Researcher: The target is a Knr4/Smi1-like domain-containing protein from Pseudomonadota: MIKHKLFLNKPIKNNIGLLELKSNFNLPDDYFSFLSSHNGAEGFVQEQYLILWKAEELLEFNNAYEVREYVDNLFLIGSNGGGEGIGYDLETMDIVMIPFIGMNRKYIKVIAKSIEELLSGKWKI

The starting minibinder is: MSLQERVIEFYLDAIEALGEEAKEKKTFKELKKAVVEKFGVNPIDARGKGRFAMKLYFGDWEEQQ

Predicted complex (target, then binder):
């Protein structure tokens, strides 16, 4: 019953957060379009659990996980809800998954090439 | 049933028992804390699953800041 439900949040209400992200991070346009239309998401895509954080949460959560301390050129945008972060590898612009505990570039798994592919749930894992 | 599903079902059972009280910021915060303690899950992930369960149960609910 719950395995086939994904909640896409309401559109972002003000663009200040989006403009700050665009000015500070070279992220793909399809992701910014997604955030503009749906400020985050929670639920299942196929058999995979997916959390996509709100635009206003992105910097806070990347700081809380200390991502920059463990992996250069990585920006997390969510998680699989099971201890792995999901985000952009800024060296390739691929969407990747990486463990929160023991975070290291050698454990990166590419799971999607676009937000559309990510939301399809057809991840290479 | 997966860990993800067990956590979500725990939230749903608690929300059903609490009814409208579950929508209160203080009550939702205590539910998230209980999930972290019971399942040992990451607090940020617990919050995301809590949002999912609240939306599933109530529909047009959004977490207040």
């Amino acid at each position: 019953m719950i395995k086939h439900k994904l909640f896409l949040n309401k559109p972002i209400k003000n663009n200040i957060g989006l403009l700050e992200l665009k000015s500070n991070f070279n992220l793909p346009d399809d992701y910014f379009s997604f955030l503009s239309s749906h400020n985050g998401a929670e639920g299942f895509v196929q058999e995979q659990y997916l959390i996509l954080w709100k635009a206003e949460e992105l910097l806070e959560f990347n700081n809380a996980y200390e991502v920059r301390e463990y992996v250069d050129n990585l920006f997390l945008i969510g998680s699989n809800g099971g201890g792995e972060g999901i985000g952009y590898d800024l060296e390739t612009m691929d969407i990747v998954m990486i463990p929160f505990i023991g975070m290291n570039r050698k454990y990166i798994k590419v799971i999607a090439k676009s937000i559309e592919e990510l939301l399809s749930g057809k991840w290479k894992i | 049933m997966s860990l993800q599903e067990r956590v979500i079902e725990f939230y749903l059972d608690a929300i059903e028992a609490l009814g409208e009280e579950a929508k209160e910021k203080k009550t939702f915060k205590e539910l998230k804390k209980a999930v972290v303690e019971k399942f040992g899950v990451n607090p940020i992930d617990a919050r995301g699953k809590g949002r999912f369960a609240m939306k599933l149960y109530f529909g047009d609910w959004e977490e207040q800041q």

Where do they meet?

Modeller: On the binder's first helix, Gln4, Glu5 and Ile8 cover a patch including target Ile2, Phe44 and Tyr49. Its third helix runs from Ile44, against target Trp53, Phe61 and Tyr65, to Phe52, Lys55 and Leu56 around target Phe7. All structures and outcomes here are computed predictions about the interface, not measurements.

Researcher: Is binding enhanced by the binder edit p.Phe52Lys?

Modeller: No, predicted binding is diminished. In the parent, meaning the best design so far, Phe52 lies against target Lys5, Phe7, Glu42, Gly43 and Phe44. The lysine variant cannot be placed reliably, so its contacts are unknown. A flexible, charged chain probably substitutes poorly for a ring among aromatic neighbours.

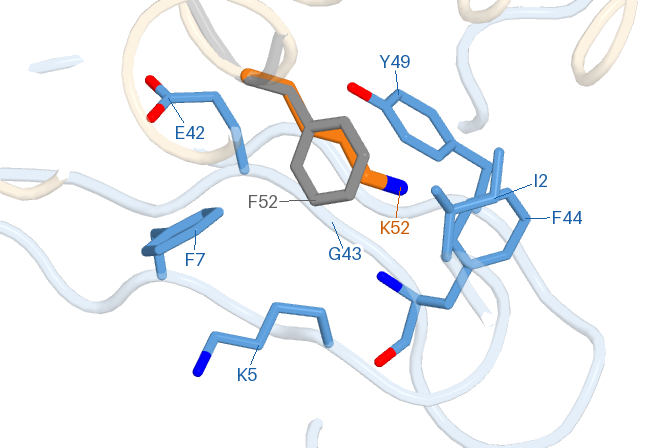
The p.Phe52Lys variant is laid onto the parent's pose near target Phe7 and Phe44, with the old side chain gray, the new one orange and target residues blue. The close-ups each come from a single predicted structure, whose polar contacts are dashed; a bond that most other predictions lack is treated as absent in the text.

Researcher: Do p.Lys49Leu and p.Arg51Thr, both in the third helix, leave affinity intact?

Modeller: Predicted affinity actually increases greatly, and this becomes the parent. Binder Leu49 still touches target Tyr49 but gives up lysine's hydrogen bond to the target Gly81 backbone. Binder Thr51 stays against target Glu42, shedding arginine's salt bridges to target Glu42 and Glu57 and its proximity to the target's positive Lys54. Elsewhere, binder Glu5, Arg47 and Gly48 gain contacts with target Phe44, Phe61 and Tyr49, respectively. Better nonpolar packing and less repulsion are both plausible, but neither edit can take sole credit.

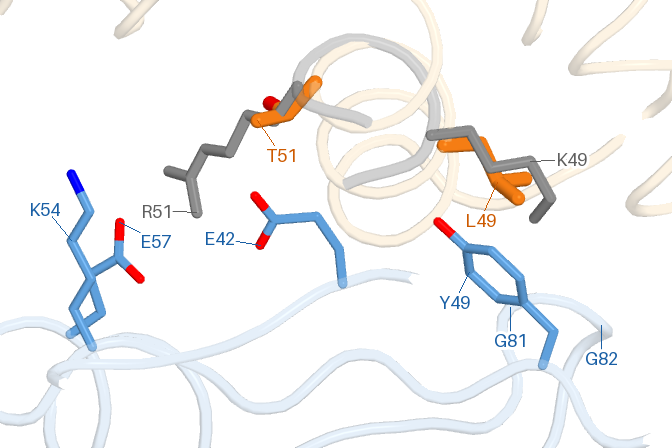
The edits p.Lys49Leu and p.Arg51Thr are shown with target Glu42, Tyr49, Lys54, Glu57 and Gly81.

Researcher: How should p.Glu5Tyr with p.Asp45Ser rank against that parent?

Modeller: Far below it in predicted binding. Binder Glu5 contacts target Ile2 and Phe44 and pairs with target Lys3, whereas tyrosine only grazes that isoleucine. In the third helix, Ser45 still touches target Gly81 but lacks aspartate's hydrogen bonds to target Ser79 and the Gly83 backbone. Either loss could matter.

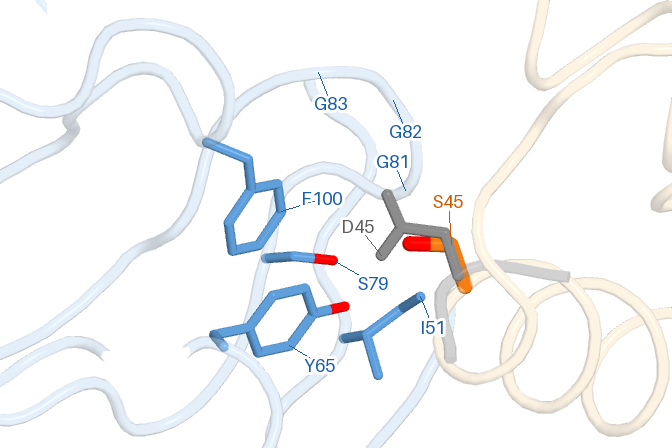
The edit p.Asp45Ser is shown beside target Ser79, Gly81 and Gly83.

Researcher: How does p.Leu3Gln with p.Thr51Lys look?

Modeller: Poor; modelled binding deteriorates. Binder Leu3, in the first helix, only brushes target Gly82, and glutamine makes no lasting contact. Binder Lys51 gains a salt bridge to target Glu42, but both it and binder Arg47 now sit near target Lys54. Repulsion may outweigh the new pairing.

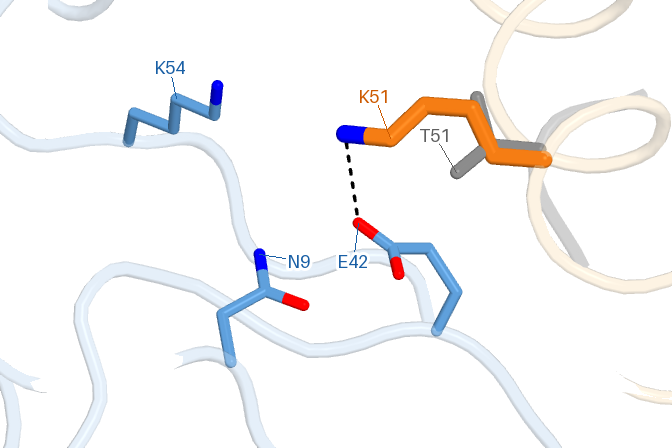
The edit p.Thr51Lys is shown with target Asn9, Glu42 and Lys54.

Researcher: What's the effect of p.Asp45Leu with p.Leu56Lys?

Modeller: Strongly negative for predicted binding. No dependable pose emerges, so only the parent's contacts offer clues. Leucine cannot supply binder Asp45's hydrogen bonds. Binder Leu56 rests on target Ile2, Lys5 and Phe7, so lysine there might bring positive charges together.

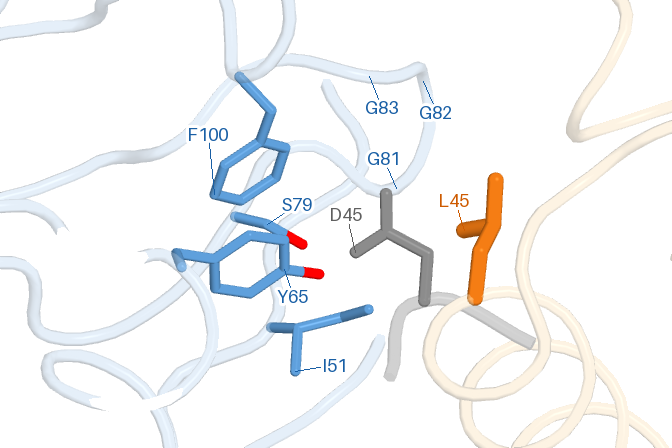
The edit p.Asp45Leu is shown near target Ser79, Gly81 and Gly83.

Researcher: Does p.Asn42Phe with p.Thr51Asn enhance binding?

Modeller: No, it is predicted to fall sharply. Binder Asn42, in the loop before the third helix, hydrogen-bonds to target Tyr65, which a phenylalanine side chain cannot do. Binder Thr51's contact with target Glu42 may also suffer, but the variant's placement is too uncertain to tell.

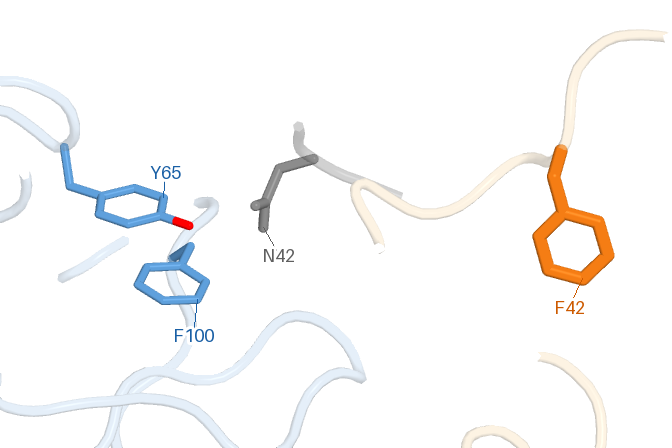
The edit p.Asn42Phe is laid onto the parent's pose beside target Tyr65 and Phe100.

Researcher: Does affinity survive p.Arg47Ile with p.Phe52Glu?

Modeller: No, computed affinity drops steeply. In the parent's third helix, Arg47 pairs with target Glu57 and leans on target Phe61, while Phe52 meets target Phe7, Phe44 and Tyr49. The variant has no trustworthy pose, but giving up both a salt bridge and aromatic packing is a likely cause.

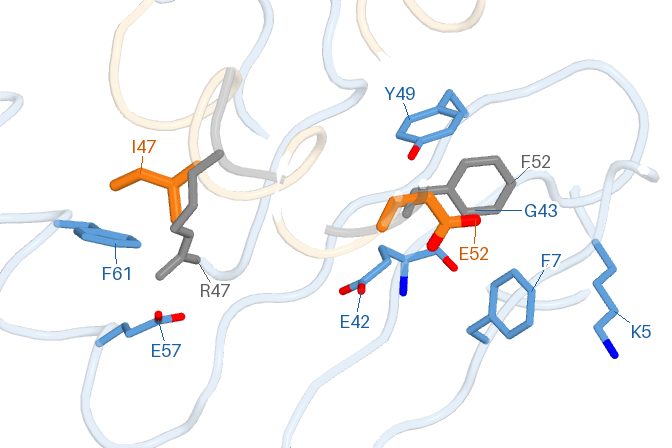
The edits p.Arg47Ile and p.Phe52Glu are shown with target Phe7, Glu42, Tyr49, Glu57 and Phe61.

Researcher: Where does p.Glu5Thr with p.Leu49Phe rank?

Modeller: Below the parent in predicted binding. The shorter binder Thr5 scarcely reaches target Ile2 and Lys3, and the salt bridge is gone. Binder Phe49 keeps target Tyr49 and extends to target Gly81, which binder Asp45 stops touching. This step cannot separate lost reach from possible crowding.

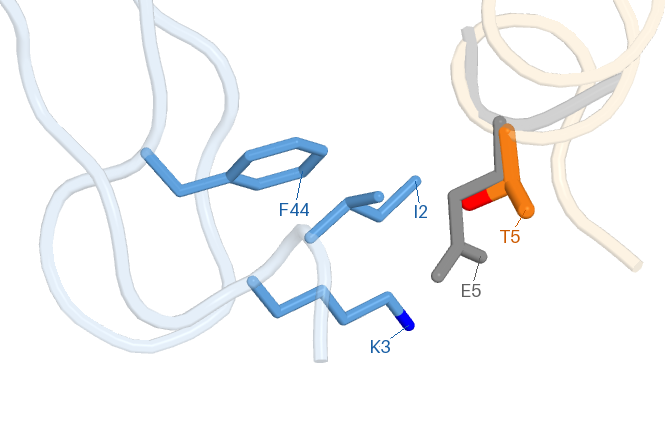
The edit p.Glu5Thr is shown with target Ile2, Lys3 and Phe44.

Researcher: How does p.Lys29Asn look?

Modeller: Unremarkable, with predicted binding about unchanged. The position is in the binder's second helix, and neither side chain makes a stable contact with the target. The parent keeps Lys29.

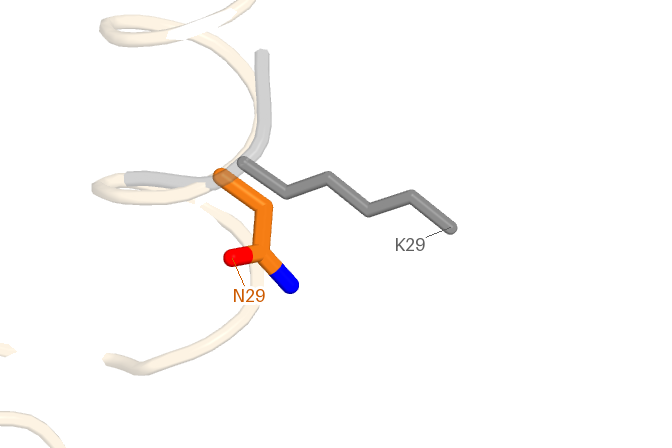
The edit p.Lys29Asn is shown with no target residue close enough to draw.

Researcher: What's the effect of p.Leu56Glu?

Modeller: Positive, in the prediction, and the edit joins the parent. Binder Glu56 keeps leucine's contact with target Phe7, loses target Ile2, and forms a salt bridge with target Lys5. Complementing that charge seems more useful than simply resting against the lysine. Other contacts shift too: binder Glu5 trades its bridge to target Lys3 for a hydrogen bond to target His4, and binder Glu62 switches its bridge from target Lys54 to Lys10.

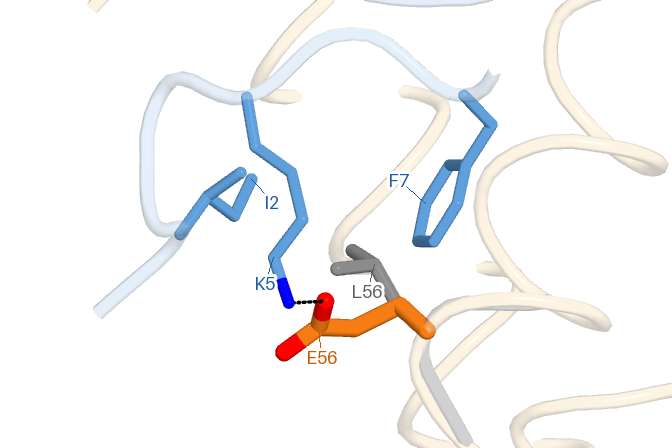
The edit p.Leu56Glu is shown with target Ile2, Lys5 and Phe7.

Researcher: Is binding enhanced by p.Leu49Trp?

Modeller: No, predicted binding is greatly diminished. Tryptophan retains target Tyr49 and adds target Gly81, but binder Phe52 loses target Tyr49, and binder Glu5 loses target Ile2 and His4. The bulky ring probably disturbs how its neighbours sit.

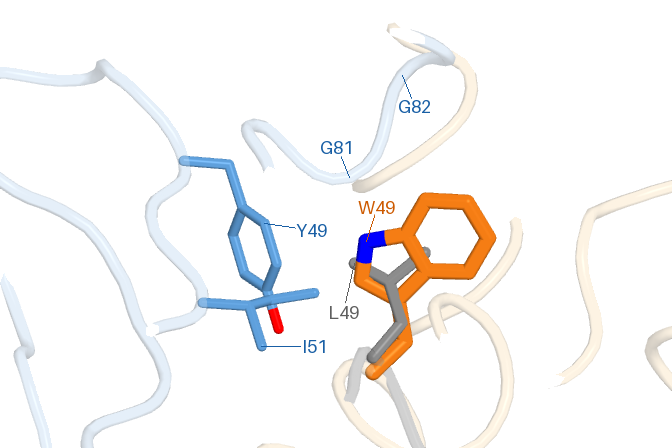
The edit p.Leu49Trp is shown with target Tyr49, Ile51 and Gly81.

Researcher: Does p.Ile8Phe leave affinity intact?

Modeller: No, expected affinity drops heavily. From the first helix, Ile8 touches target Ile2, Phe44 and Tyr49, whereas phenylalanine keeps only the isoleucine. Binder Glu5 also loses target Ile2, His4 and Phe44. Both side chains are hydrophobic, so shape appears to be what counts.

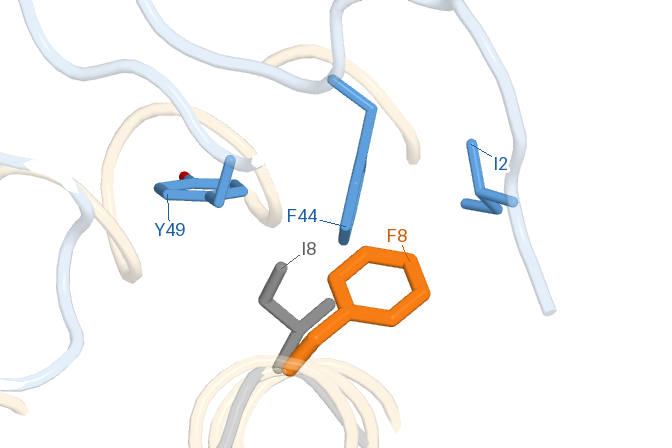
The edit p.Ile8Phe is shown with target Ile2, Phe44 and Tyr49.

Researcher: How should p.Glu56Ile be ranked?

Modeller: Below the parent for modelled binding. Isoleucine lies against target Ile2, Lys5 and Phe7, as leucine does, but cannot form the salt bridge. Binder Glu62 also loses its bridge to target Lys10. This supports the inference that charge pairing matters at binder position 56.

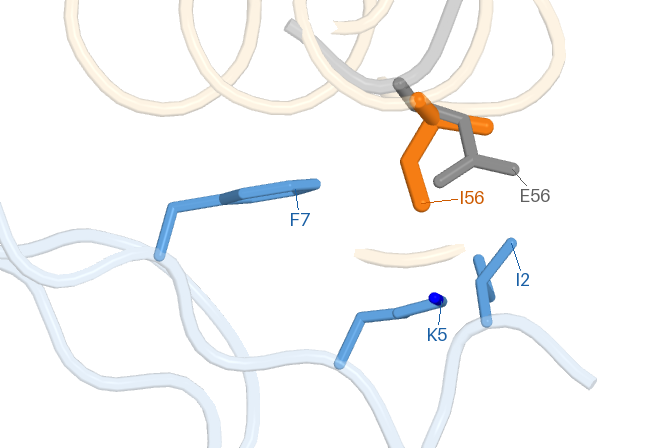
The edit p.Glu56Ile is shown with target Ile2, Lys5 and Phe7.

Researcher: How does p.Thr51Lys with p.Lys55Asp look?

Modeller: Poor; predicted binding weakens. Binder Lys55 hydrogen-bonds to target Asn9 and pairs with target Glu42. Aspartate still touches target Phe7, but loses both polar interactions and puts negative charge beside that glutamate. Binder Lys51 forms its own bridge to target Glu42, again near target Lys54, and apparently fails to compensate.

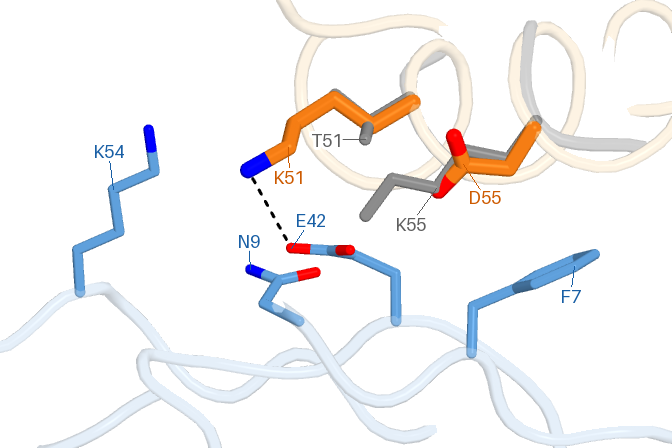
The edits p.Thr51Lys and p.Lys55Asp are shown with target Phe7, Asn9, Glu42 and Lys54.

Researcher: What's the effect of p.Leu49Tyr with p.Thr51Asp?

Modeller: Strongly negative for computed binding. The binder's new tyrosine touches target Tyr49 and hydrogen-bonds to the target Gly81 backbone, while binder Gln4 loses contact with that glycine. Binder Asp51 replaces a neutral neighbour of target Glu42 with a like charge. Crowding, repulsion or both could be responsible.

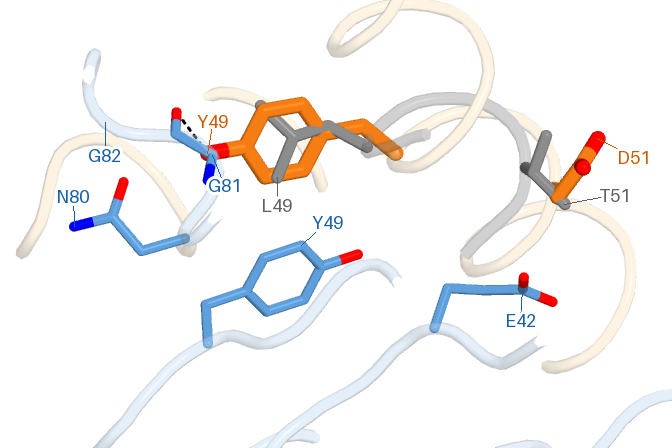
The edits p.Leu49Tyr and p.Thr51Asp are shown with target Glu42, Tyr49 and Gly81.

Researcher: Does p.Asp45Ile with p.Glu62Asp enhance binding?

Modeller: No, predicted binding is much diminished. Binder Ile45 touches target Gly81 and Phe100 but forfeits the hydrogen bonds to target Ser79 and Gly83. In the binder's tail, Asp62 pairs with target Lys54 instead of Lys10. Serine, leucine and isoleucine at binder position 45 all accompany large losses, which suggests aspartate matters, though each comes with another edit.

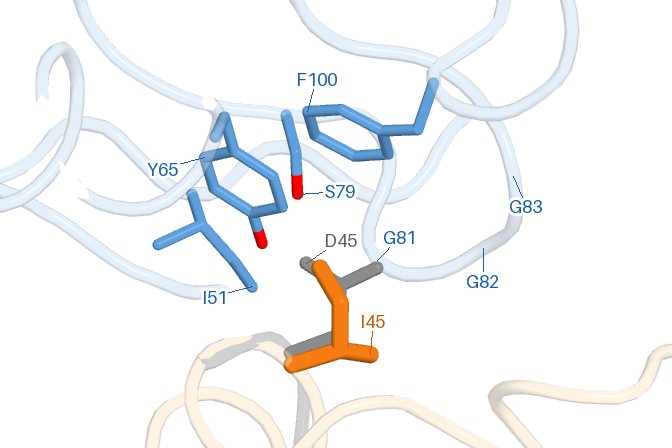
The edit p.Asp45Ile is shown with target Ser79, Gly81, Gly83 and Phe100.

Researcher: Do p.Lys29Asn and p.Gly48Lys leave affinity intact?

Modeller: Predicted affinity actually increases, and both edits are kept. Gly48, in the binder's third helix, hardly reaches the target, while lysine lies along target Ile51 and pairs with target Glu57. Binder Glu63 also gains a bridge to target Lys54, though it nears target Glu57, and binder Ile44 and Arg47 lose target Trp53 and Phe61, respectively. Binder Asn29 makes no lasting contact and is neutral alone on an earlier parent, so Lys48 probably supplies the gain.

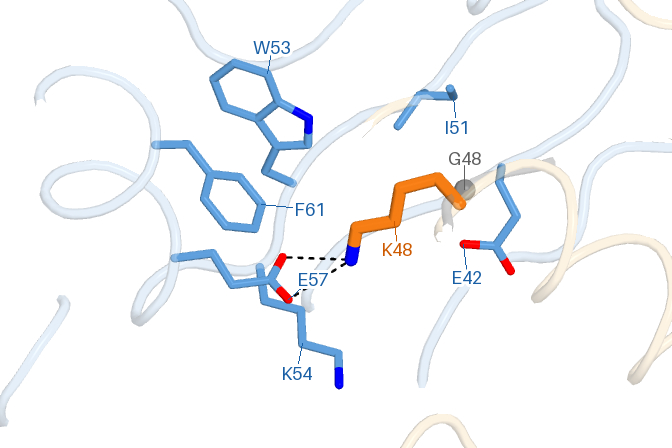
The edit p.Gly48Lys is shown with target Ile51, Trp53, Lys54 and Glu57.

Researcher: Which design is best overall?

Modeller: The one carrying p.Lys29Asn, p.Gly48Lys, p.Lys49Leu, p.Arg51Thr and p.Leu56Glu. Its predicted binding is far better than the starting design's, and its interface is modelled with confidence. Its sequence is: MSLQERVIEFYLDAIEALGEEAKEKKTFNELKKAVVEKFGVNPIDARKLGTFAMKEYFGDWEEQQ

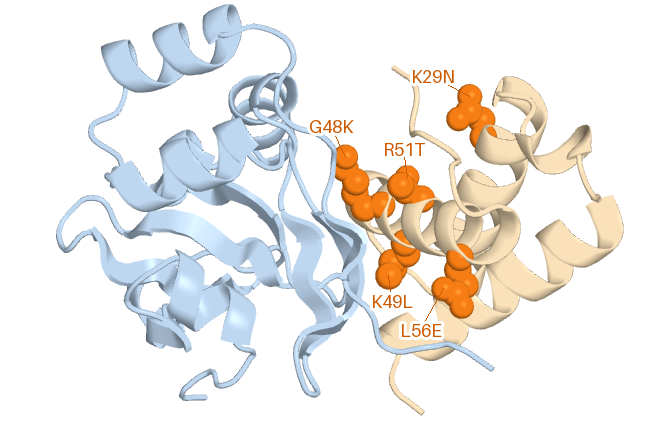
The whole final complex is shown with the target pale blue, the binder pale orange and side chains that differ from the start as orange spheres.

Researcher: What does this target want from a binder?

Modeller: The predictions favor a closely fitted hydrophobic centre around target Phe44 and Tyr49, with aromatic Phe52 and aliphatic Ile8 and Leu49 on the binder. Around it they favor complementary charges: binder Lys48 for target Glu57, binder Glu56 for target Lys5 and, less certainly, binder Lys55 for target Glu42.

Evidence from paired edits also supports keeping binder Asp45 and Asn42 for hydrogen bonds, Glu5 for its reach, Arg47 for its salt bridge and a small, neutral Thr51 near the target's oppositely charged Glu42 and Lys54. On the binder, the predictions argue against charge at position 52, aromatic bulk at 8 or 49, and probably either charge at 51.